The target is a tyrosine specific protein phosphatases domain-containing protein from Aeromonadaceae.

Target sequence: MSSANTHPVWYLNTPKPGRLALTPCPGTKTVSLVDSLKQLSNNGAGAVISLTTAAELAEKNLTQLPELVTALGMRWLHLPVHEDEVPDLVCEDKWQANQVAMLTQLAHGKDVVIHCITGSGRTGLIAYRLLRALGVEPQQAREQIKAVRPNAFTLPEQDDYIKRLG

Starting minibinder sequence: GKEELEKLLAKVKKPRAAFKEKHEKLIRRAKAQGDEEAYKKLLKFYIKTRDAYAAFIRLLKKLIKAA

Backbone model:
Amino acid sequence: MSSANTHPVWYLNTPKPGRLALTPCPGTKTVSLVDSLKQLSNNGAGAVISLTTAAELAEKNLTQLPELVTALGMRWLHLPVHEDEVPDLVCEDKWQANQVAMLTQLAHGKDVVIHCITGSGRTGLIAYRLLRALGVEPQQAREQIKAVRPNAFTLPEQDDYIKRLG
Amino acid sequence: GKEELEKLLAKVKKPRAAFKEKHEKLIRRAKAQGDEEAYKKLLKFYIKTRDAYAAFIRLLKKLIKAA
């Protein structure tokens, strides 16, 4: 049962023991940054993938997010994607450098948290990519994500991006 | 006004897309050629310019929302 004192999270089962946890940026809803991150950690998160840019975090007064993630025993992974865009070559390099760490968390039964600001558009792109890396079929991956985040893949560039991934 | 800001936001998208496409090709070429110095310079320029476009667009969106 969700309460007004919980940070919104949408969990997706994966073929591994760990789950994907799609969420709006911690600290941007009715729950503080610290309490949002504690909630995620207490529910089994091992890593937080931030898709928000440093500028977005600064604008929201959330620059302490990476340190708090680490202090709570989670791994912080930063793959910034600008609002309404898709991963560029810089983000691709960060994906390549970090994808094993992401998949290892899931294999060990830890949740991987993925957030942008709203937890839908940019978040859906990385969630799709992780499900595909785990062998989930393209249509099933799309359907799982859209079932919890209906606005995923609605921008033409985002839809084109996941089609290119296959 | 609000309409003028919206026109400007729409106008900036095409040159930004052209910039990204052209410069990603240049960066990939430098990497494939093993030209580490060109790669580093091109990547630094790309990141600076990409972030400048993003900051400008974010400012326009804020001004449109406030108008």

All structures and outcomes here are computed predictions, untested by experiment.

## Trial 1: Y53->F

Is binding to the target lower or higher after the binder mutation Y53->F?

Prediction: Neither; essentially the same. Neither ring makes steady contact with the target from this spot on helix 2, so the hydroxyl seems dispensable. The starting design remains the template, the best design so far, on which each new mutation is made.

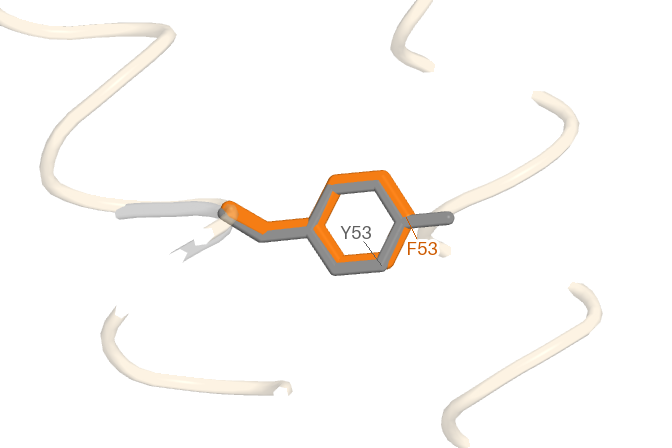
Y53->F, with the old side chain gray and the new one orange; target residues, blue in close-ups, are too distant to appear here. Here and below, any dashes link polar atoms that lie close in one sampled model; the text counts only contacts that most of the models share.

## Trial 2: R50->H

Is binding worse or better with R50->H?

Prediction: Better. On helix 2, R50 rests against target H82 and forms a salt bridge with target D88. Histidine keeps the H82 contact, adds packing against target E85, and hydrogen bonds to E85 and D88. A compact polar ring may fit between these acids better than a long cation, even though binder E24 now lies near the like charge of D88. H50 joins the template.

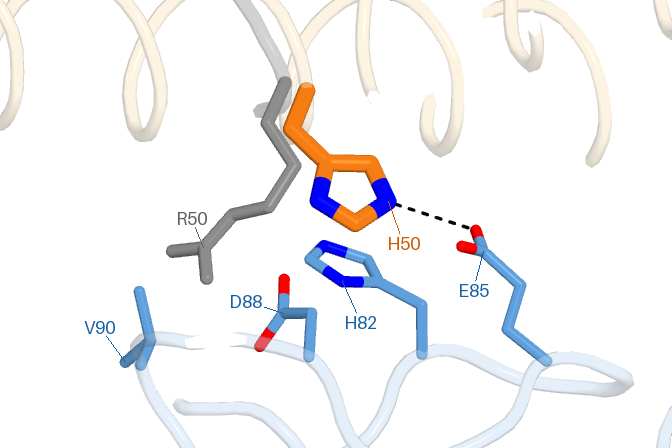
R50->H with target H82, E85, D88 and V90.

## Trial 3: L43->D

Would L43->D be a gain or a loss for binding?

Prediction: A large loss. L43, on helix 2, only grazes target V90, yet the variant cannot be placed reliably on the target. So light a contact hardly explains this, though a new charge beside a nonpolar patch or a less stable helix might. L43 stays.

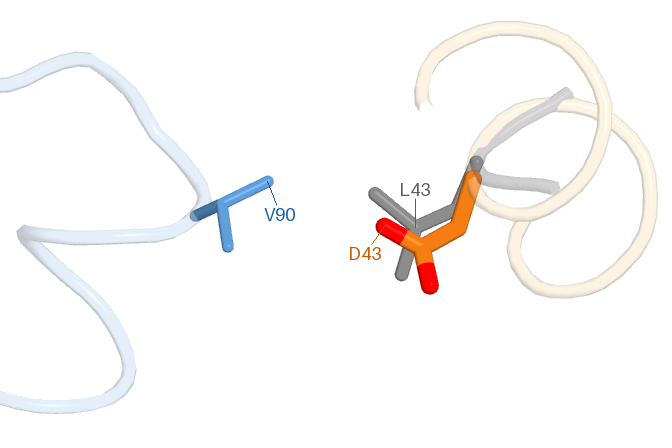
L43->D, overlaid on the template's pose, with target V90.

## Trial 4: R16->K

Which tag suits the R16->K variant: better, worse or tie?

Prediction: Tie. From helix 1, R16 both packs against target E85 and pairs with its charge. Lysine gives up the packing but keeps the salt bridge, suggesting that the positive charge is what matters most. The template retains R16.

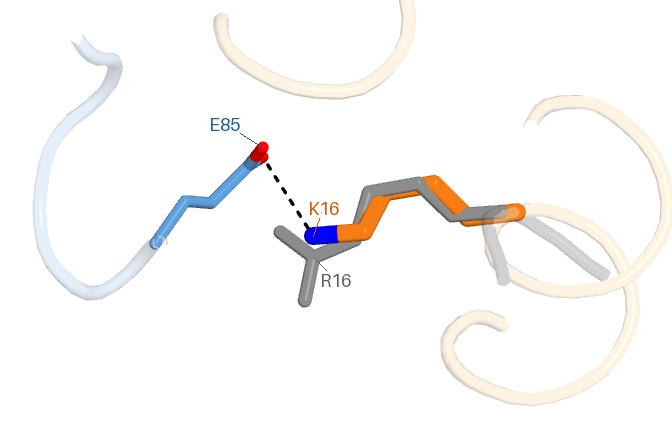
R16->K beside target E85.

## Trial 5: I47->D

Is binding lower or higher after I47->D?

Prediction: Lower. Both side chains reach from helix 2 to target V90, but a carboxylate is probably a poor partner for a nonpolar valine. Nearby contacts also shift: binder L43 settles against target L89, V90 and D93, while binder Y46 leaves L89. I47 is kept.

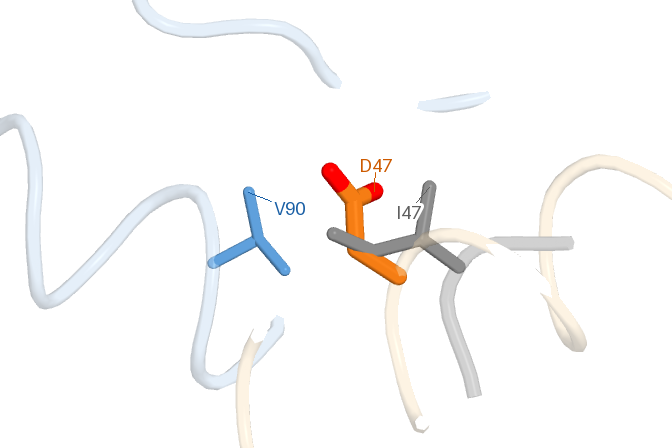
I47->D beside target V90.

## Trial 6: K61->Q

Is binding worse or better with K61->Q?

Prediction: Much worse. K61, late in helix 2, forms salt bridges with E83 and D84 in the target's acidic loop. With glutamine, no dependable binding mode emerges, which suggests that a neutral amide cannot replace the charge pairing. The template keeps K61.

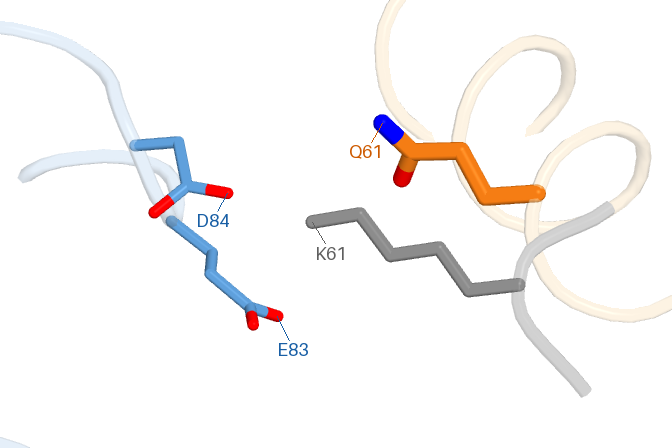
K61->Q with target E83 and D84.

## Trial 7: E24->R

Would E24->R be a gain or a loss for binding?

Prediction: A large loss. E24, on helix 1, lies against target L89 and close to the negative charge of target D88. Reversing its charge might seem helpful, but the binder's placement becomes uncertain. Arginine may be too long for this spot, or may repel the binder's own basic neighbors. E24 stays.

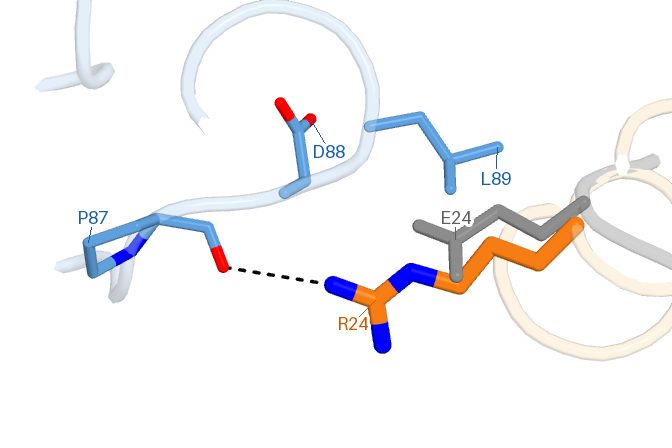
E24->R with target P87, D88 and L89.

## Trial 8: K20->R

Does the K20->R variant rate as better, worse or a tie?

Prediction: Better. K20, on helix 1, makes a salt bridge with target E85. Arginine preserves it, hydrogen bonds to the backbone of target V86 and P87, and packs against V86 and D88. Its broad guanidinium group can donate hydrogen bonds in several directions, which plausibly suits this loop.

Elsewhere, binder E24 gains packing against target D88 and a hydrogen bond to the backbone of target L89. Binder Y39 loses its hydrogen bond to target D93, and binder Y46 its contact with L89. R20 joins H50 in the template.

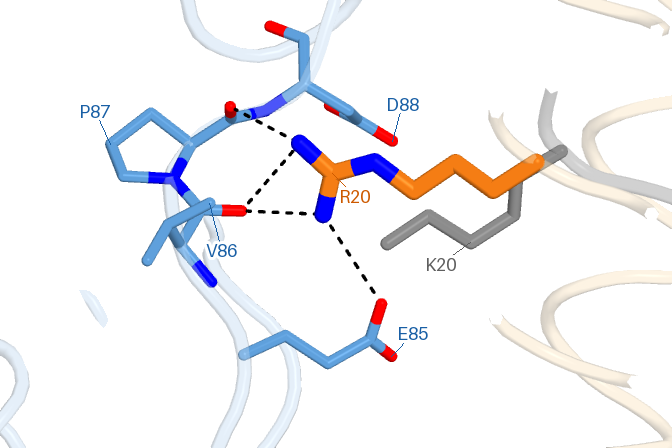
K20->R with target E85, V86, P87 and D88.

## Trial 9: I47->Q

Is binding lower or higher after I47->Q?

Prediction: Lower. Glutamine still touches target V90, as isoleucine does, but binder R20 lets go of target V86 and binder R16 no longer packs against target E85. New contacts from binder Y39 and L43 apparently do not compensate. Since both aspartate and neutral glutamine fall short, V90 probably prefers a hydrophobic partner. I47 remains.

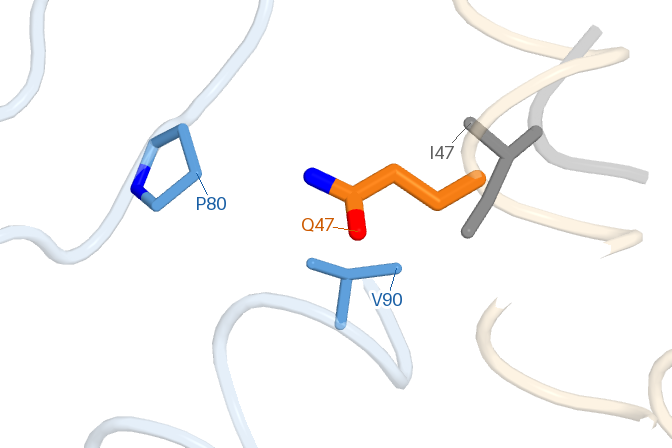
I47->Q with target P80 and V90.

## Trial 10: H50->E

Is binding worse or better with H50->E?

Prediction: Worse. Histidine's packing against target H82 and E85 disappears, along with its hydrogen bonds to E85 and D88. Glutamate instead puts a negative charge beside those same acids, making repulsion a likely cause. Binder R20 also loses its hold on target V86. The template keeps H50.

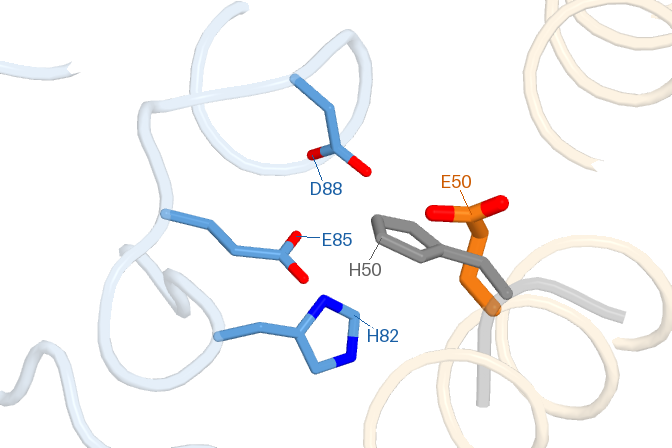
H50->E with target H82, E85 and D88.

## Trial 11: Y46->M

Would Y46->M be a gain or a loss for binding?

Prediction: A large loss. Y46, on helix 2, leans on target D88 and hydrogen bonds to it, whereas the variant has no well-defined position on the target. Methionine lacks both the hydroxyl and the rigid ring, so this trial cannot say which matters more. Y46 stays.

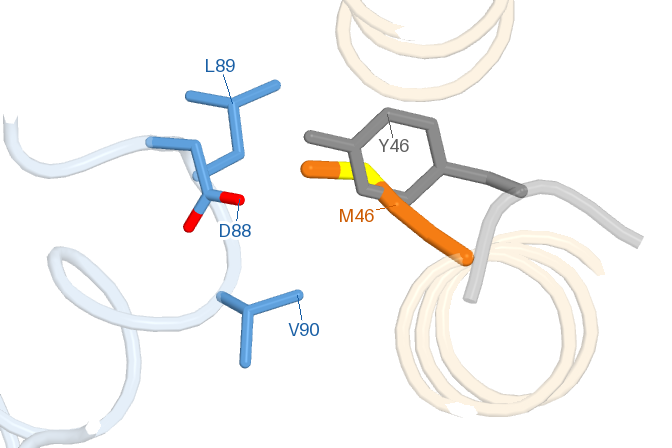
Y46->M with target D88, L89 and V90.

## Trial 12: E24->G

Which tag suits the E24->G variant: better, worse or tie?

Prediction: Worse, by a wide margin. In this template, E24 packs against target D88 and L89 and hydrogen bonds to the L89 backbone. Glycine has no side chain to offer, and no trustworthy complex results. The missing contacts are a likely cause, perhaps together with a looser helix 1. E24 is retained.

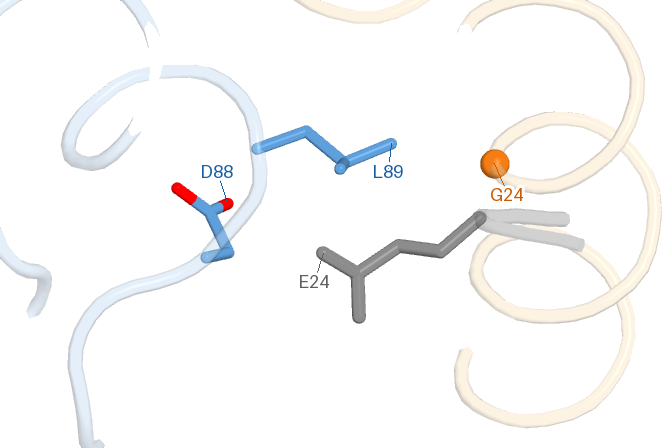
E24->G with target D88 and L89.

## Trial 13: A54->G

Is binding lower or higher after A54->G?

Prediction: Higher. A54, on helix 2, sits against target H82, which glycine only brushes. Meanwhile, binder R16 gains a hydrogen bond to the backbone of target E83, binder K61 packs against E83, and binder R58 meets target E56. The hydrogen bond from binder H50 to target D88 is lost, as is the salt bridge from binder K62 to target E59.

Removing the methyl group may let the surrounding side chains settle more favorably, outweighing glycine's usual cost in a helix. G54 joins R20 and H50 in the template.

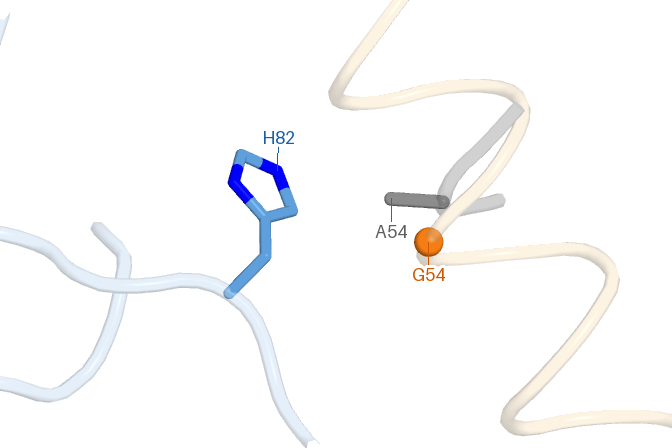
A54->G beside target H82.

## Trial 14: R16->V

Is binding worse or better with R16->V?

Prediction: Much worse. R16 now bonds to the backbone of target E83 as well as packing and pairing with target E85. The valine variant cannot be positioned with any certainty. Given the earlier tie with lysine, this site appears to need reach and positive charge, and valine has neither. R16 stays.

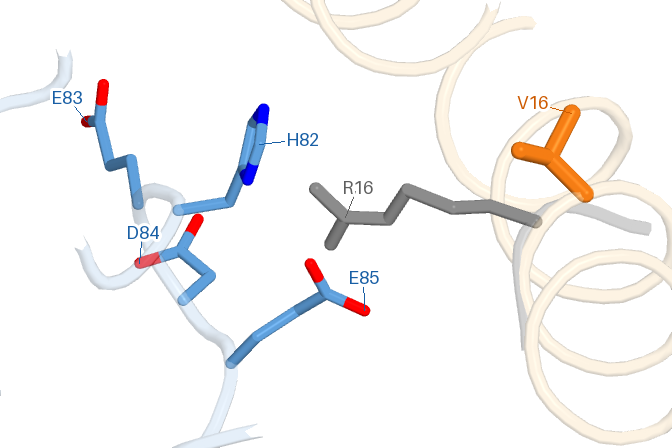
R16->V, overlaid on the template's pose, with target H82, E83, D84 and E85.

## Trial 15: E24->Q

Would E24->Q be a gain or a loss for binding?

Prediction: Neither one. Glutamine reproduces glutamate's packing against target D88 and L89 and its hydrogen bond to the L89 backbone. The negative charge therefore seems unnecessary when shape and hydrogen bonding are preserved. The template keeps E24.

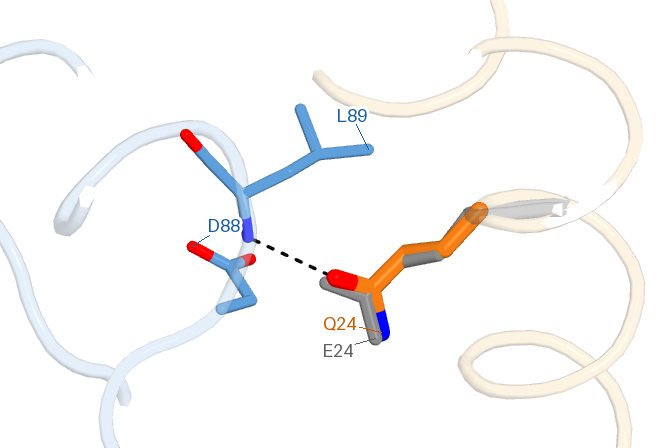
E24->Q with target D88 and L89.

## Trial 16: E24->L

Does the E24->L variant rate as better, worse or a tie?

Prediction: Far worse. Leucine still lies against target D88 and L89, but its side chain cannot hydrogen bond to the L89 backbone. Binder Y46 also loses contact with target V90. Set beside the glutamine result, this points to the backbone bond as important, although leucine's branched shape could contribute. E24 remains.

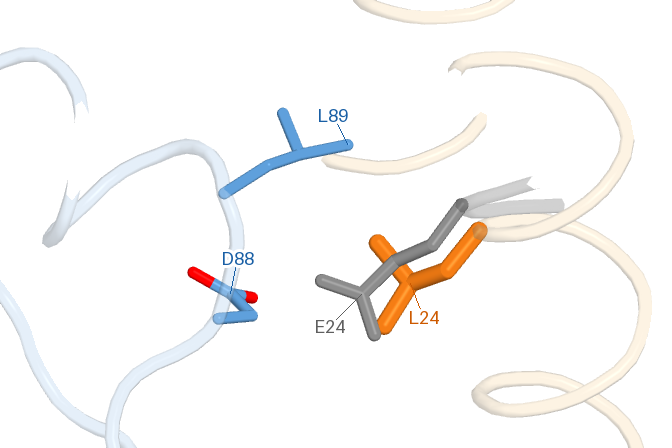
E24->L with target D88 and L89.

## Trial 17: K7->R

Is binding lower or higher after K7->R?

Prediction: Neither; about the same. This position early in helix 1 has no lasting contact with the target before or after, and the mutation conserves charge. K7 is kept.

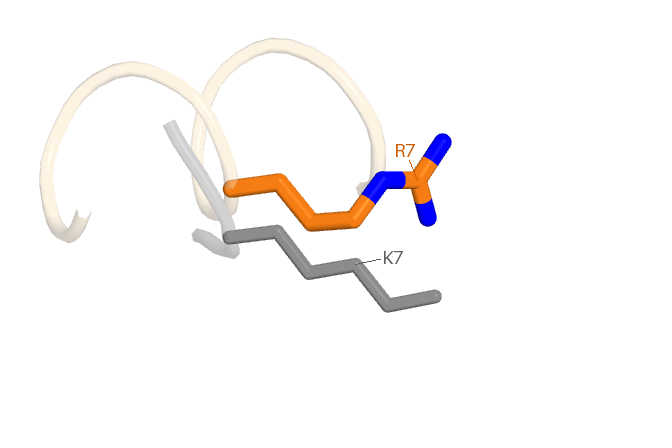
K7->R, with no target residue near enough to draw.

## The best design and what the target favors

The best design carries K20->R, R50->H and A54->G. It is predicted to bind far better than the starting design, and its interface is modelled with confidence.

Final sequence: GKEELEKLLAKVKKPRAAFREKHEKLIRRAKAQGDEEAYKKLLKFYIKTHDAYGAFIRLLKKLIKAA

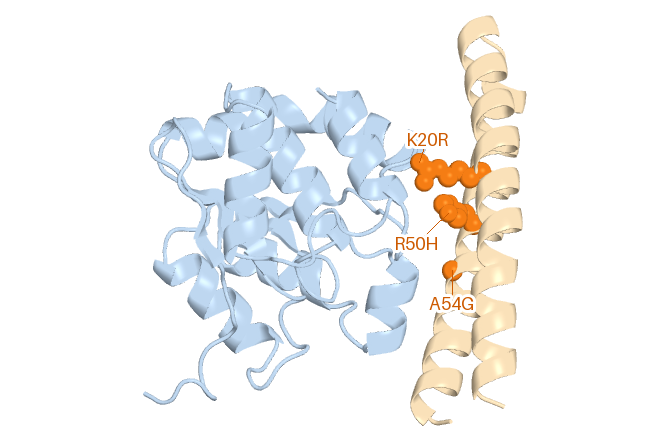
The whole final complex, with the target pale blue, the binder pale orange and the side chains that differ from the start as orange spheres.

The predictions favor long, positive side chains facing the target's acidic loop: arginine or lysine at binder position 16, lysine at 61, and arginine at 20, where it also bonds to the loop's backbone. Around target H82, E85, D88 and L89, they favor well-fitted hydrogen bonding groups: histidine at binder position 50, tyrosine at 46, and glutamate or glutamine at 24. Hydrophobic binder residues L43 and I47 are preferred near target V90, and glycine beats alanine at 54, opposite target H82.

The final model also pairs binder K13, K31 and R58 with target D84, D93 and E59, respectively, rests binder I27 on target L89, and bonds binder D51 to target H82, but no trial probes these positions.

The predictions argue against removing the positive charge at binder positions 16 or 61, placing an acid at 43 or 50, making 47 polar, using methionine at 46, or putting arginine, glycine or leucine at 24. Conservative mutations at 7 and 53, which make no steady target contact, are expected to change little.